# Reshaping a nanobody against a MogA/MoaB protein

The target is a MogA/MoaB family molybdenum cofactor biosynthesis protein from Mesoaciditogaceae.

Target sequence: MKVAILTVSDRCSRNEMKDQNVETIKEMISGIGEVVAYEVVPDERELISRQLIFFCDDMKVDLVLTAGGTGFAPRDVTPEATKEIIEKEVPGIPEMMRVSTFFSKTHNSILSRATAGIRKSTLIVNLPGNPNGVREDLEVIMDILPLGISVLGGKPHNHAKLGDGTHDGT

Starting nanobody: QVQLVETGGGLVQPGGSLKLSCAASGSTSGLTIMGWYRQAPGKQRELVATMGRFGLANSEDSVKGRFTISRDNAKNTVYLQMNSLKPEDTAVYYCNAYSLEGSVTEYWGQGTQVTVSS

Computed backbone of the complex, before any changes:
């Protein structure tokens, strides 16, 4: 699969801080896809949405991973920018990221406003703005991303076989 | 405003090589991703390759391994090295640049003709 990374950070966009997330994402994705694009934008709704549209519409990547802007800070608007341009919500992804992390790592996961959605043939998933949070959330969903992207590309699937591998007619 | 000027097109035999160049001028500070599209007669314009300002390249499967995109950020110039050219690569090649500044999101060059014919 082809992957684009969008870092959302005022300080990274001004070269005032090194992006700590891009290498973590590249490392974790390397087994299932190729990172073909990386951009940095400030925490500004319009700029986030425009970059997402370009990744989806022009580059036609399979997956966009955003990093940052999912908390309660006044400038955190990545979920709103994402919701503005998606055609279908994918609520199960961010729900499971929050629930799994809550029970295994930190109760702070419920403060995440991360979303996920589909635009055309592209899945977009919001990740937090720190490397540990990025790793934790990707660990939750890594195994299902290839399946989700394959289905999104229009390949025929038998969902009964994907769940547990049983064929006994239960 | 940004202006994109392509050079390097021409007529070449199958199996040959060409190198395209695209220089951006004007208010280039907002440019992020630059790339190449092509349009064959009677077909839709299609993406060929892109390169972001951080050095990540993307190319379509049909040209992967034959075409190499590179970029000189100091010159605001993107290049397309085209090797092992096939008749199917015959098209007008357009430079494209994406911008995060102003109301204009994309800029296009005028195009350069590449013809692969024996």
């Amino acid at each position: 699969m082809k992957v684009a990374i969008l870092t959302v950070s005022d300080r990274c966009s001004r070269n005032e801080m090194k992006d700590q997330n891009v290498e973590t994402i590249k490392e974790m994705i390397s087994g299932i896809g190729e990172v073909v694009a990386y951009e940095v934008v400030p925490d500004e709704r319009e700029l986030i949405s425009r970059q997402l549209i370009f990744f989806c519409d022009d580059m036609k990547v399979d997956l966009v991973l955003t990093a940052g802007g999912t908390g309660f800070a006044p400038r955190d608007v990545t979920p709103e920018a994402t919701k503005e341009i998606i055609e279908k919500e994918v609520p199960g992804i961010p729900e499971m990221m929050r629930v799994s992390t809550f029970f295994s790592k930190t109760h702070n996961s419920i403060l995440s406003r991360a979303t996920a959605g589909i635009r055309k043939s592209t899945l977009i998933v919001n990740l937090p703005g720190n490397p540990n949070g990025v790793r934790e959330d990707l660990e939750v969903i890594m195994d299902i991303l290839p399946l989700g992207i394959s289905v999104l590309g229009g390949k025929p699937h038998n969902h009964a076989k994907l769940g547990d591998g049983t064929h006994d007619g239960t | 405003q940004v202006q994109l000027v392509e050079t390097g097109g021409g007529l070449v035999q199958p199996g040959g090589s060409l190198k395209l160049s695209c220089a951006a001028s004007g208010s280039t500070s907002g440019l992020t991703i630059m790339g190449w599209y092509r349009q064959a007669p009677g077909k839709q314009r299609e993406l060929v390759a892109t390169m972001g300002r951080f050095g990540l390249a993307n190319s379509e499967d049909s040209v992967k391994g034959r075409f190499t995109i590179s970029r000189d950020n100091a010159k605001n110039t993107v290049y397309l090295q085209m090797n092992s050219l096939k008749p199917e690569d015959t098209a007008v090649y357009y430079c494209n640049a994406y911008s995060l500044e102003g109301s204009v999101t994309e800029y296009w060059g005028q195009g350069t003709q590449v013809t692969v014919s024996s």

The site spans target strands carrying Lys2 and Glu34 to Val41, and neighboring helices bearing Lys26, Arg50, Phe54 and Met59. Numbering is sequential along each chain, without an antibody scheme. All structures and binding outcomes here were predicted by computer, with no laboratory measurement. Each mutant was made from the best design so far and compared with it.

## 1. R53Q

In the binder's CDR2, Arg53 formed a salt bridge with target Glu39 and a hydrogen bond to the target's Val40 backbone. Glutamine was predicted to be very harmful. No reliable complex emerged, probably because a shorter, neutral side chain cannot replace that charge pairing.

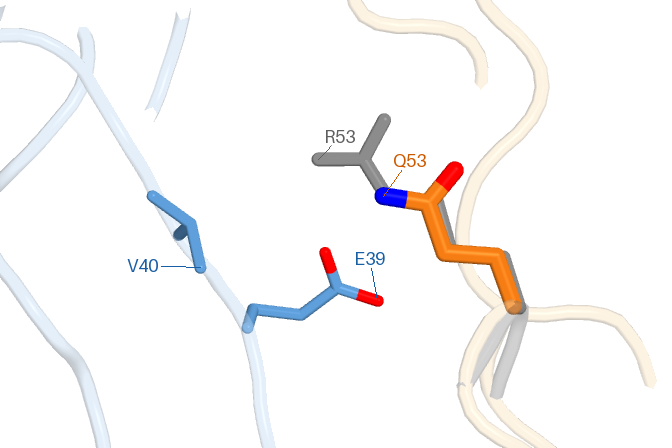
R53Q overlaid on the earlier pose near target Glu39 and Val40, with the old side chain gray, the new one orange and target residues blue. Dashes in these pictures mark polar contacts in a single prediction; the text counts only contacts that most of the models share.

## 2. T50V

Binder Thr50, also in CDR2, only grazed target Met59. The valine mutant ranked far lower and could not be placed with confidence. So faint a contact does not explain this, though the lost hydroxyl may have supported the nanobody's own structure.

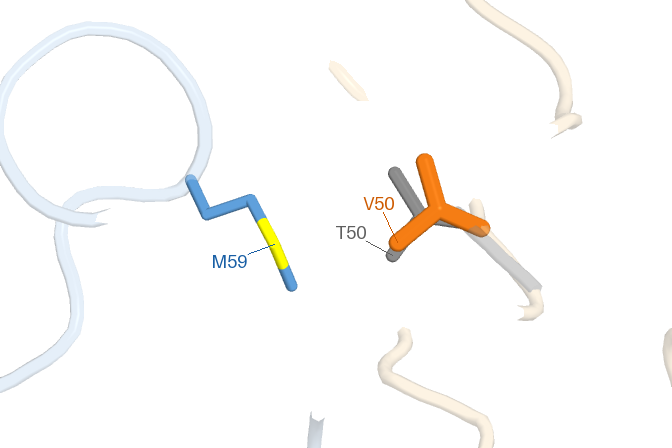
T50V beside target Met59.

## 3. L56Y

Leu56 of CDR2 lay against target Val36, Ala37 and Tyr38. Tyrosine was predicted to be helpful and was kept. It packed against target Lys26, Val35, Ala37 and Tyr38 and hydrogen-bonded to Lys26, while binder Leu47 gained contact with target Met59. The larger ring likely helped by spanning strand and helix.

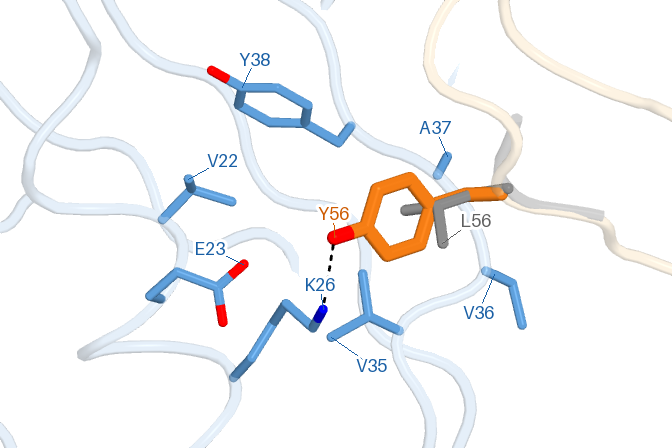
L56Y among target Lys26, Val35, Ala37 and Tyr38.

## 4. I33L+R53I+E101A

Ile33 in CDR1 touched target Glu39 and Phe54, binder Arg53 paired with Glu39, and Glu101 in CDR3 brushed target Arg50. Together the changes were predicted to be severely damaging, leaving no trustworthy pose. Losing arginine is a plausible cause, given R53Q, but the other changes were not isolated.

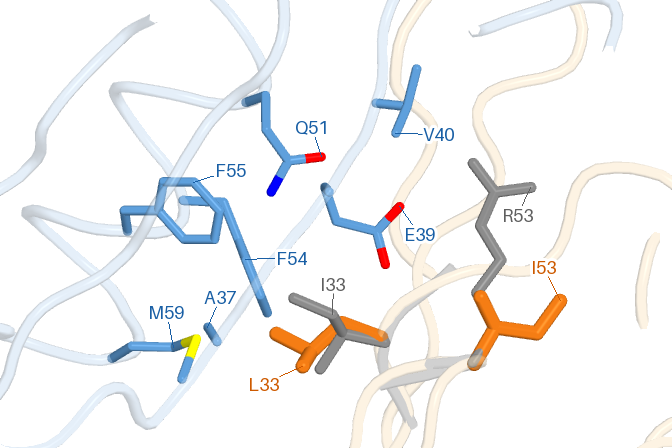
I33L and R53I overlaid on the earlier pose, near target Glu39, Val40 and Phe54.

## 5. G102H

Gly102 of CDR3 hydrogen-bonded to target Arg50 through its backbone. Histidine was predicted to be harmless but no better, and was not adopted. That bond survived, although binder Ser99 lost its own bond to Arg50. The ring apparently added nothing useful here.

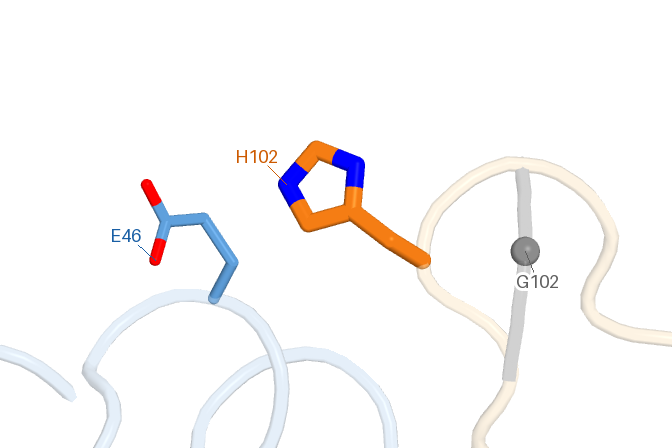
G102H near target Glu46.

## 6. L100Y

Leu100 in CDR3 rested on target Val41. With tyrosine there, the mutant underperformed badly in silico. Its placement was uncertain, perhaps because the longer, rigid side chain did not fit where leucine had.

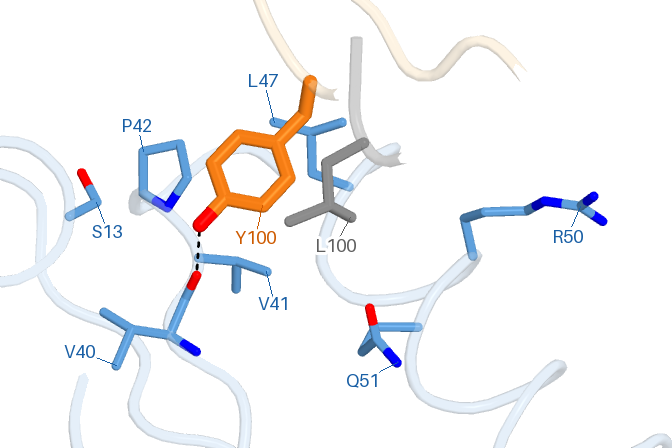
L100Y near target Val41, Leu47, Arg50 and Gln51.

## 7. T50M+S59R+S99R

Binder Thr50 skimmed target Met59, while the backbones of Ser59 (CDR2) and Ser99 (CDR3) bonded to target Lys2 and Arg50, respectively. This mutant ranked much lower. Its Met50 packed on target Met59 and its Arg59 kept the backbone bond, but Arg99 found no steady partner, and binder Thr32 lost target Glu39. Adding positive charge near Lys2 and Arg50 may have hurt, though no single change can be blamed.

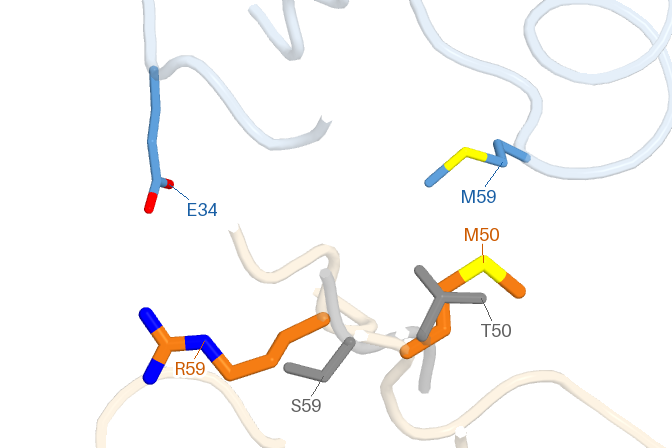
S59R and T50M with target Glu34 and Met59.

## 8. A57I

Ala57 in CDR2 made only glancing contact with target Val36. Isoleucine was predicted to be advantageous and joined Tyr56 in the best design so far. It lightly touched target Glu34, Val35 and Val36, contacts too slight to explain the gain convincingly.

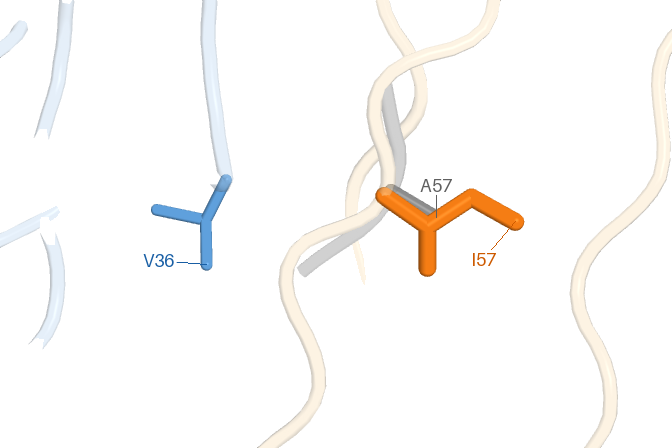
A57I beside target Val36.

## 9. Y56G

Binder Tyr56 covered target Lys26, Val35, Ala37 and Tyr38. Replacing it with glycine was predicted to be highly damaging, and no dependable pose remained. With tyrosine above leucine and glycine far below tyrosine, this patch seemed to reward a large packing surface.

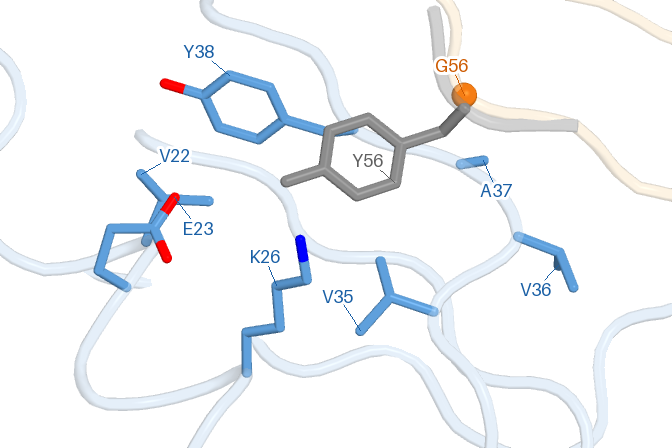
Y56G overlaid on the earlier pose, near target Lys26, Val35, Ala37 and Tyr38.

## 10. F54Y

The binder's Phe54, in CDR2, lay along target Tyr38, Glu39 and Val40. The tyrosine mutant ranked far lower, with no convincing complex. The added hydroxyl may have lacked room or a hydrogen-bond partner against the strand.

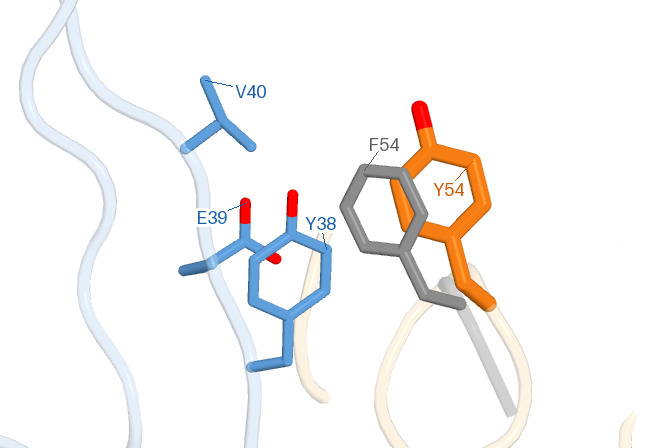
F54Y overlaid on the earlier pose, along target Tyr38, Glu39 and Val40.

## 11. G102H

Binder Gly102, still bonded to target Arg50, was changed again, now with Ile57 present. This time histidine was predicted to be very harmful. It held no steady contact, and binder Tyr37, Leu47 and Tyr98 lost contacts with target Asp58, Met59 and Gln51, respectively. Its effect seemed to depend on the rest of the nanobody, although the contacts do not show why.

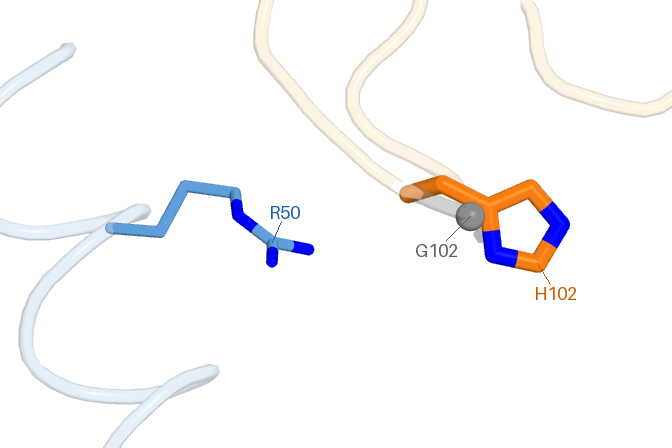
G102H near target Arg50.

## 12. I57A+E101D+G102H

Binder Ile57 grazed target Glu34 to Val36, Glu101 had no steady partner, and Gly102 bonded to target Arg50. The combination outperformed the best design so far in silico and replaced it, restoring Ala57.

The binder's Asp101 backbone now bonded to target Arg50, while His102 hydrogen-bonded to target Glu44 and Glu46 and packed on target Leu47. This design differed from mutant 5 only by E101D, suggesting that the shorter acid helped position histidine against the acidic patch.

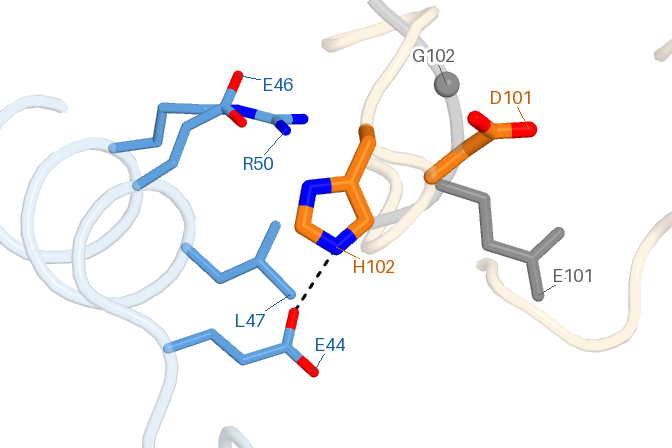
G102H and E101D with target Glu44, Glu46, Leu47 and Arg50.

## 13. Y98D

Tyr98 in CDR3 bonded to the target's Arg50 backbone and packed on target Gln51 and Phe54. Aspartate was predicted to be harmful. Only the Phe54 contact remained, and a small charged group was probably a poor partner for that nonpolar ring.

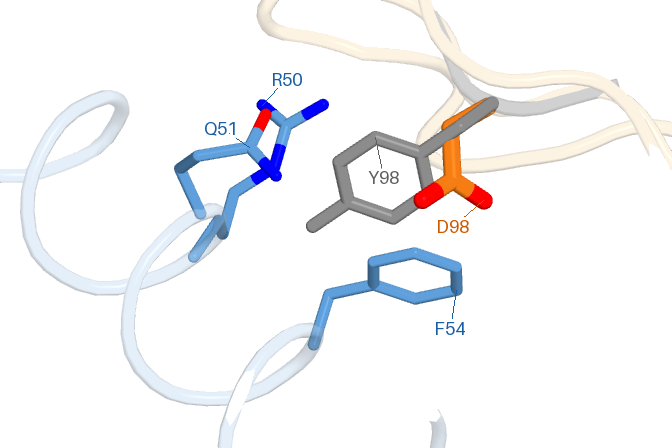
Y98D beside target Arg50, Gln51 and Phe54.

## 14. S99E

Binder Ser99 held target Arg50 through a backbone hydrogen bond. The glutamate mutant ranked lower. Glu99 made no lasting contact, although binder Leu100 gained packing on target Val41 and Gln51. Arginine had also lost contact here, hinting that long side chains of either charge disturb the loop.

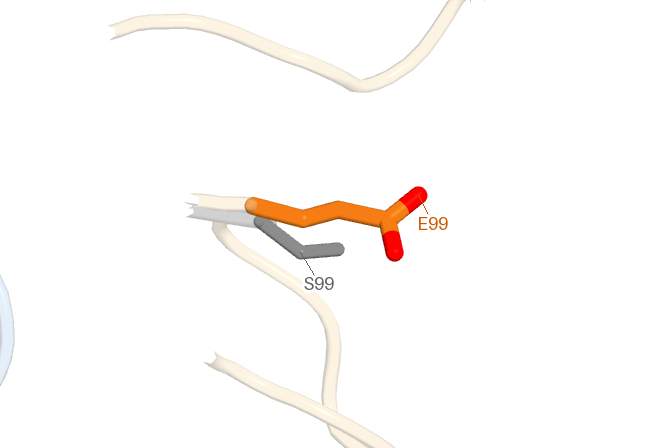
S99E, with no target residue close enough to be drawn.

## 15. T105Y

Thr105 in CDR3 both hydrogen-bonded to and packed against target Arg50. Tyrosine was predicted to be tolerated, with no gain, so threonine stayed. The ring kept the packing without the hydrogen bond, suggesting that this bond was dispensable.

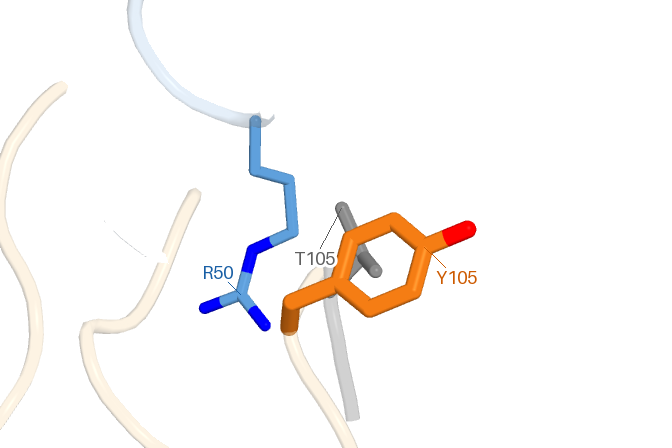
T105Y against target Arg50.

## 16. V104L

The backbone of Val104, in CDR3, bonded to target Arg50. Leucine underperformed by a wide margin in silico. It kept that bond and added packing on Arg50, but binder Ser99 and Asp101 lost their bonds to Arg50, and His102 lost target Glu44. One new contact apparently came at the expense of the surrounding network.

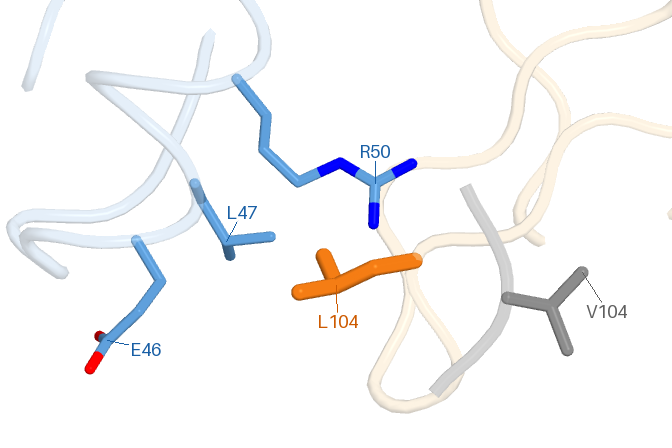
V104L near target Glu46, Leu47 and Arg50.

## 17. Y98L

Binder Tyr98 still contacted the target's Arg50 backbone, Gln51 and Phe54. The leucine mutant ranked higher and was kept. Like aspartate, leucine retained only the Phe54 contact, so the opposite outcomes suggest that nonpolar character mattered more than the hydrogen bond. Binder Tyr56 also lost its hydrogen bond to target Lys26 while still packing there.

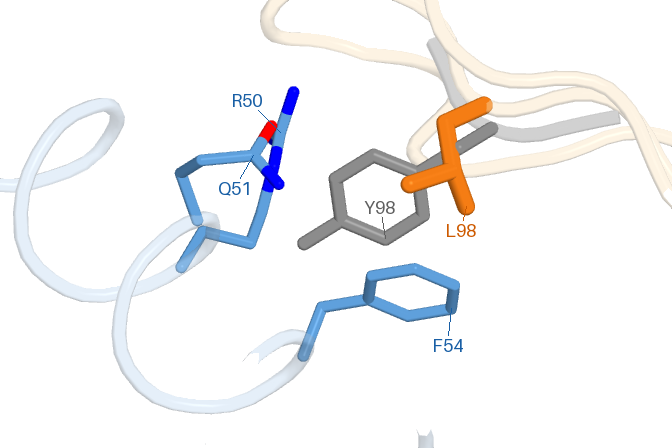
Y98L beside target Arg50, Gln51 and Phe54.

## What this target wants

The best design overall carried L56Y+Y98L+E101D+G102H. It ranked far higher than the starting nanobody and had a confidently predicted interface.

Final nanobody: QVQLVETGGGLVQPGGSLKLSCAASGSTSGLTIMGWYRQAPGKQRELVATMGRFGYANSEDSVKGRFTISRDNAKNTVYLQMNSLKPEDTAVYYCNALSLDHSVTEYWGQGTQVTVSS

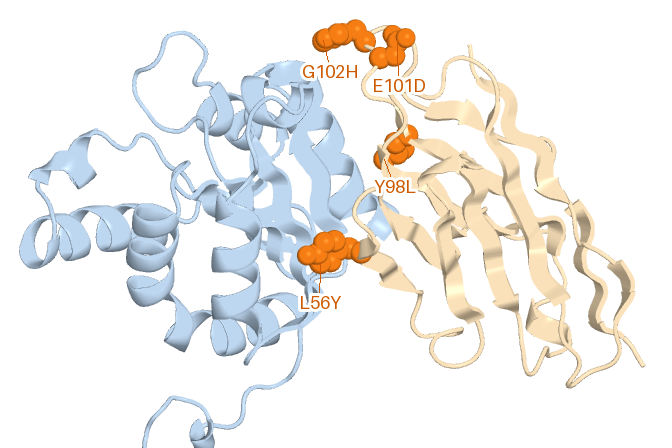
The final complex, with the target pale blue, the binder pale orange and side chains that differ from the start as orange spheres.

Along the target's strand, the predictions favor three CDR2 anchors: a positively charged Arg53 facing target Glu39, an unsubstituted Phe54 ring over target Tyr38 to Val40, and a large aromatic at 56 reaching target Lys26.

On the helix side, they favor a nonpolar leucine at binder position 98 against target Phe54, and a CDR3 whose backbone bonds to target Arg50, with a small serine at 99. Histidine at 102 can reach target Glu44 and Leu47, but was favored only alongside Asp101 and Ala57. Position 105 accepts threonine or tyrosine.

The predictions argue against removing the charge at binder position 53, adding a hydroxyl at 54, stripping the side chain from 56, placing an acid at 98 or 99, and enlarging Leu100 or Val104. They also favor keeping Thr50, even though it hardly meets the target.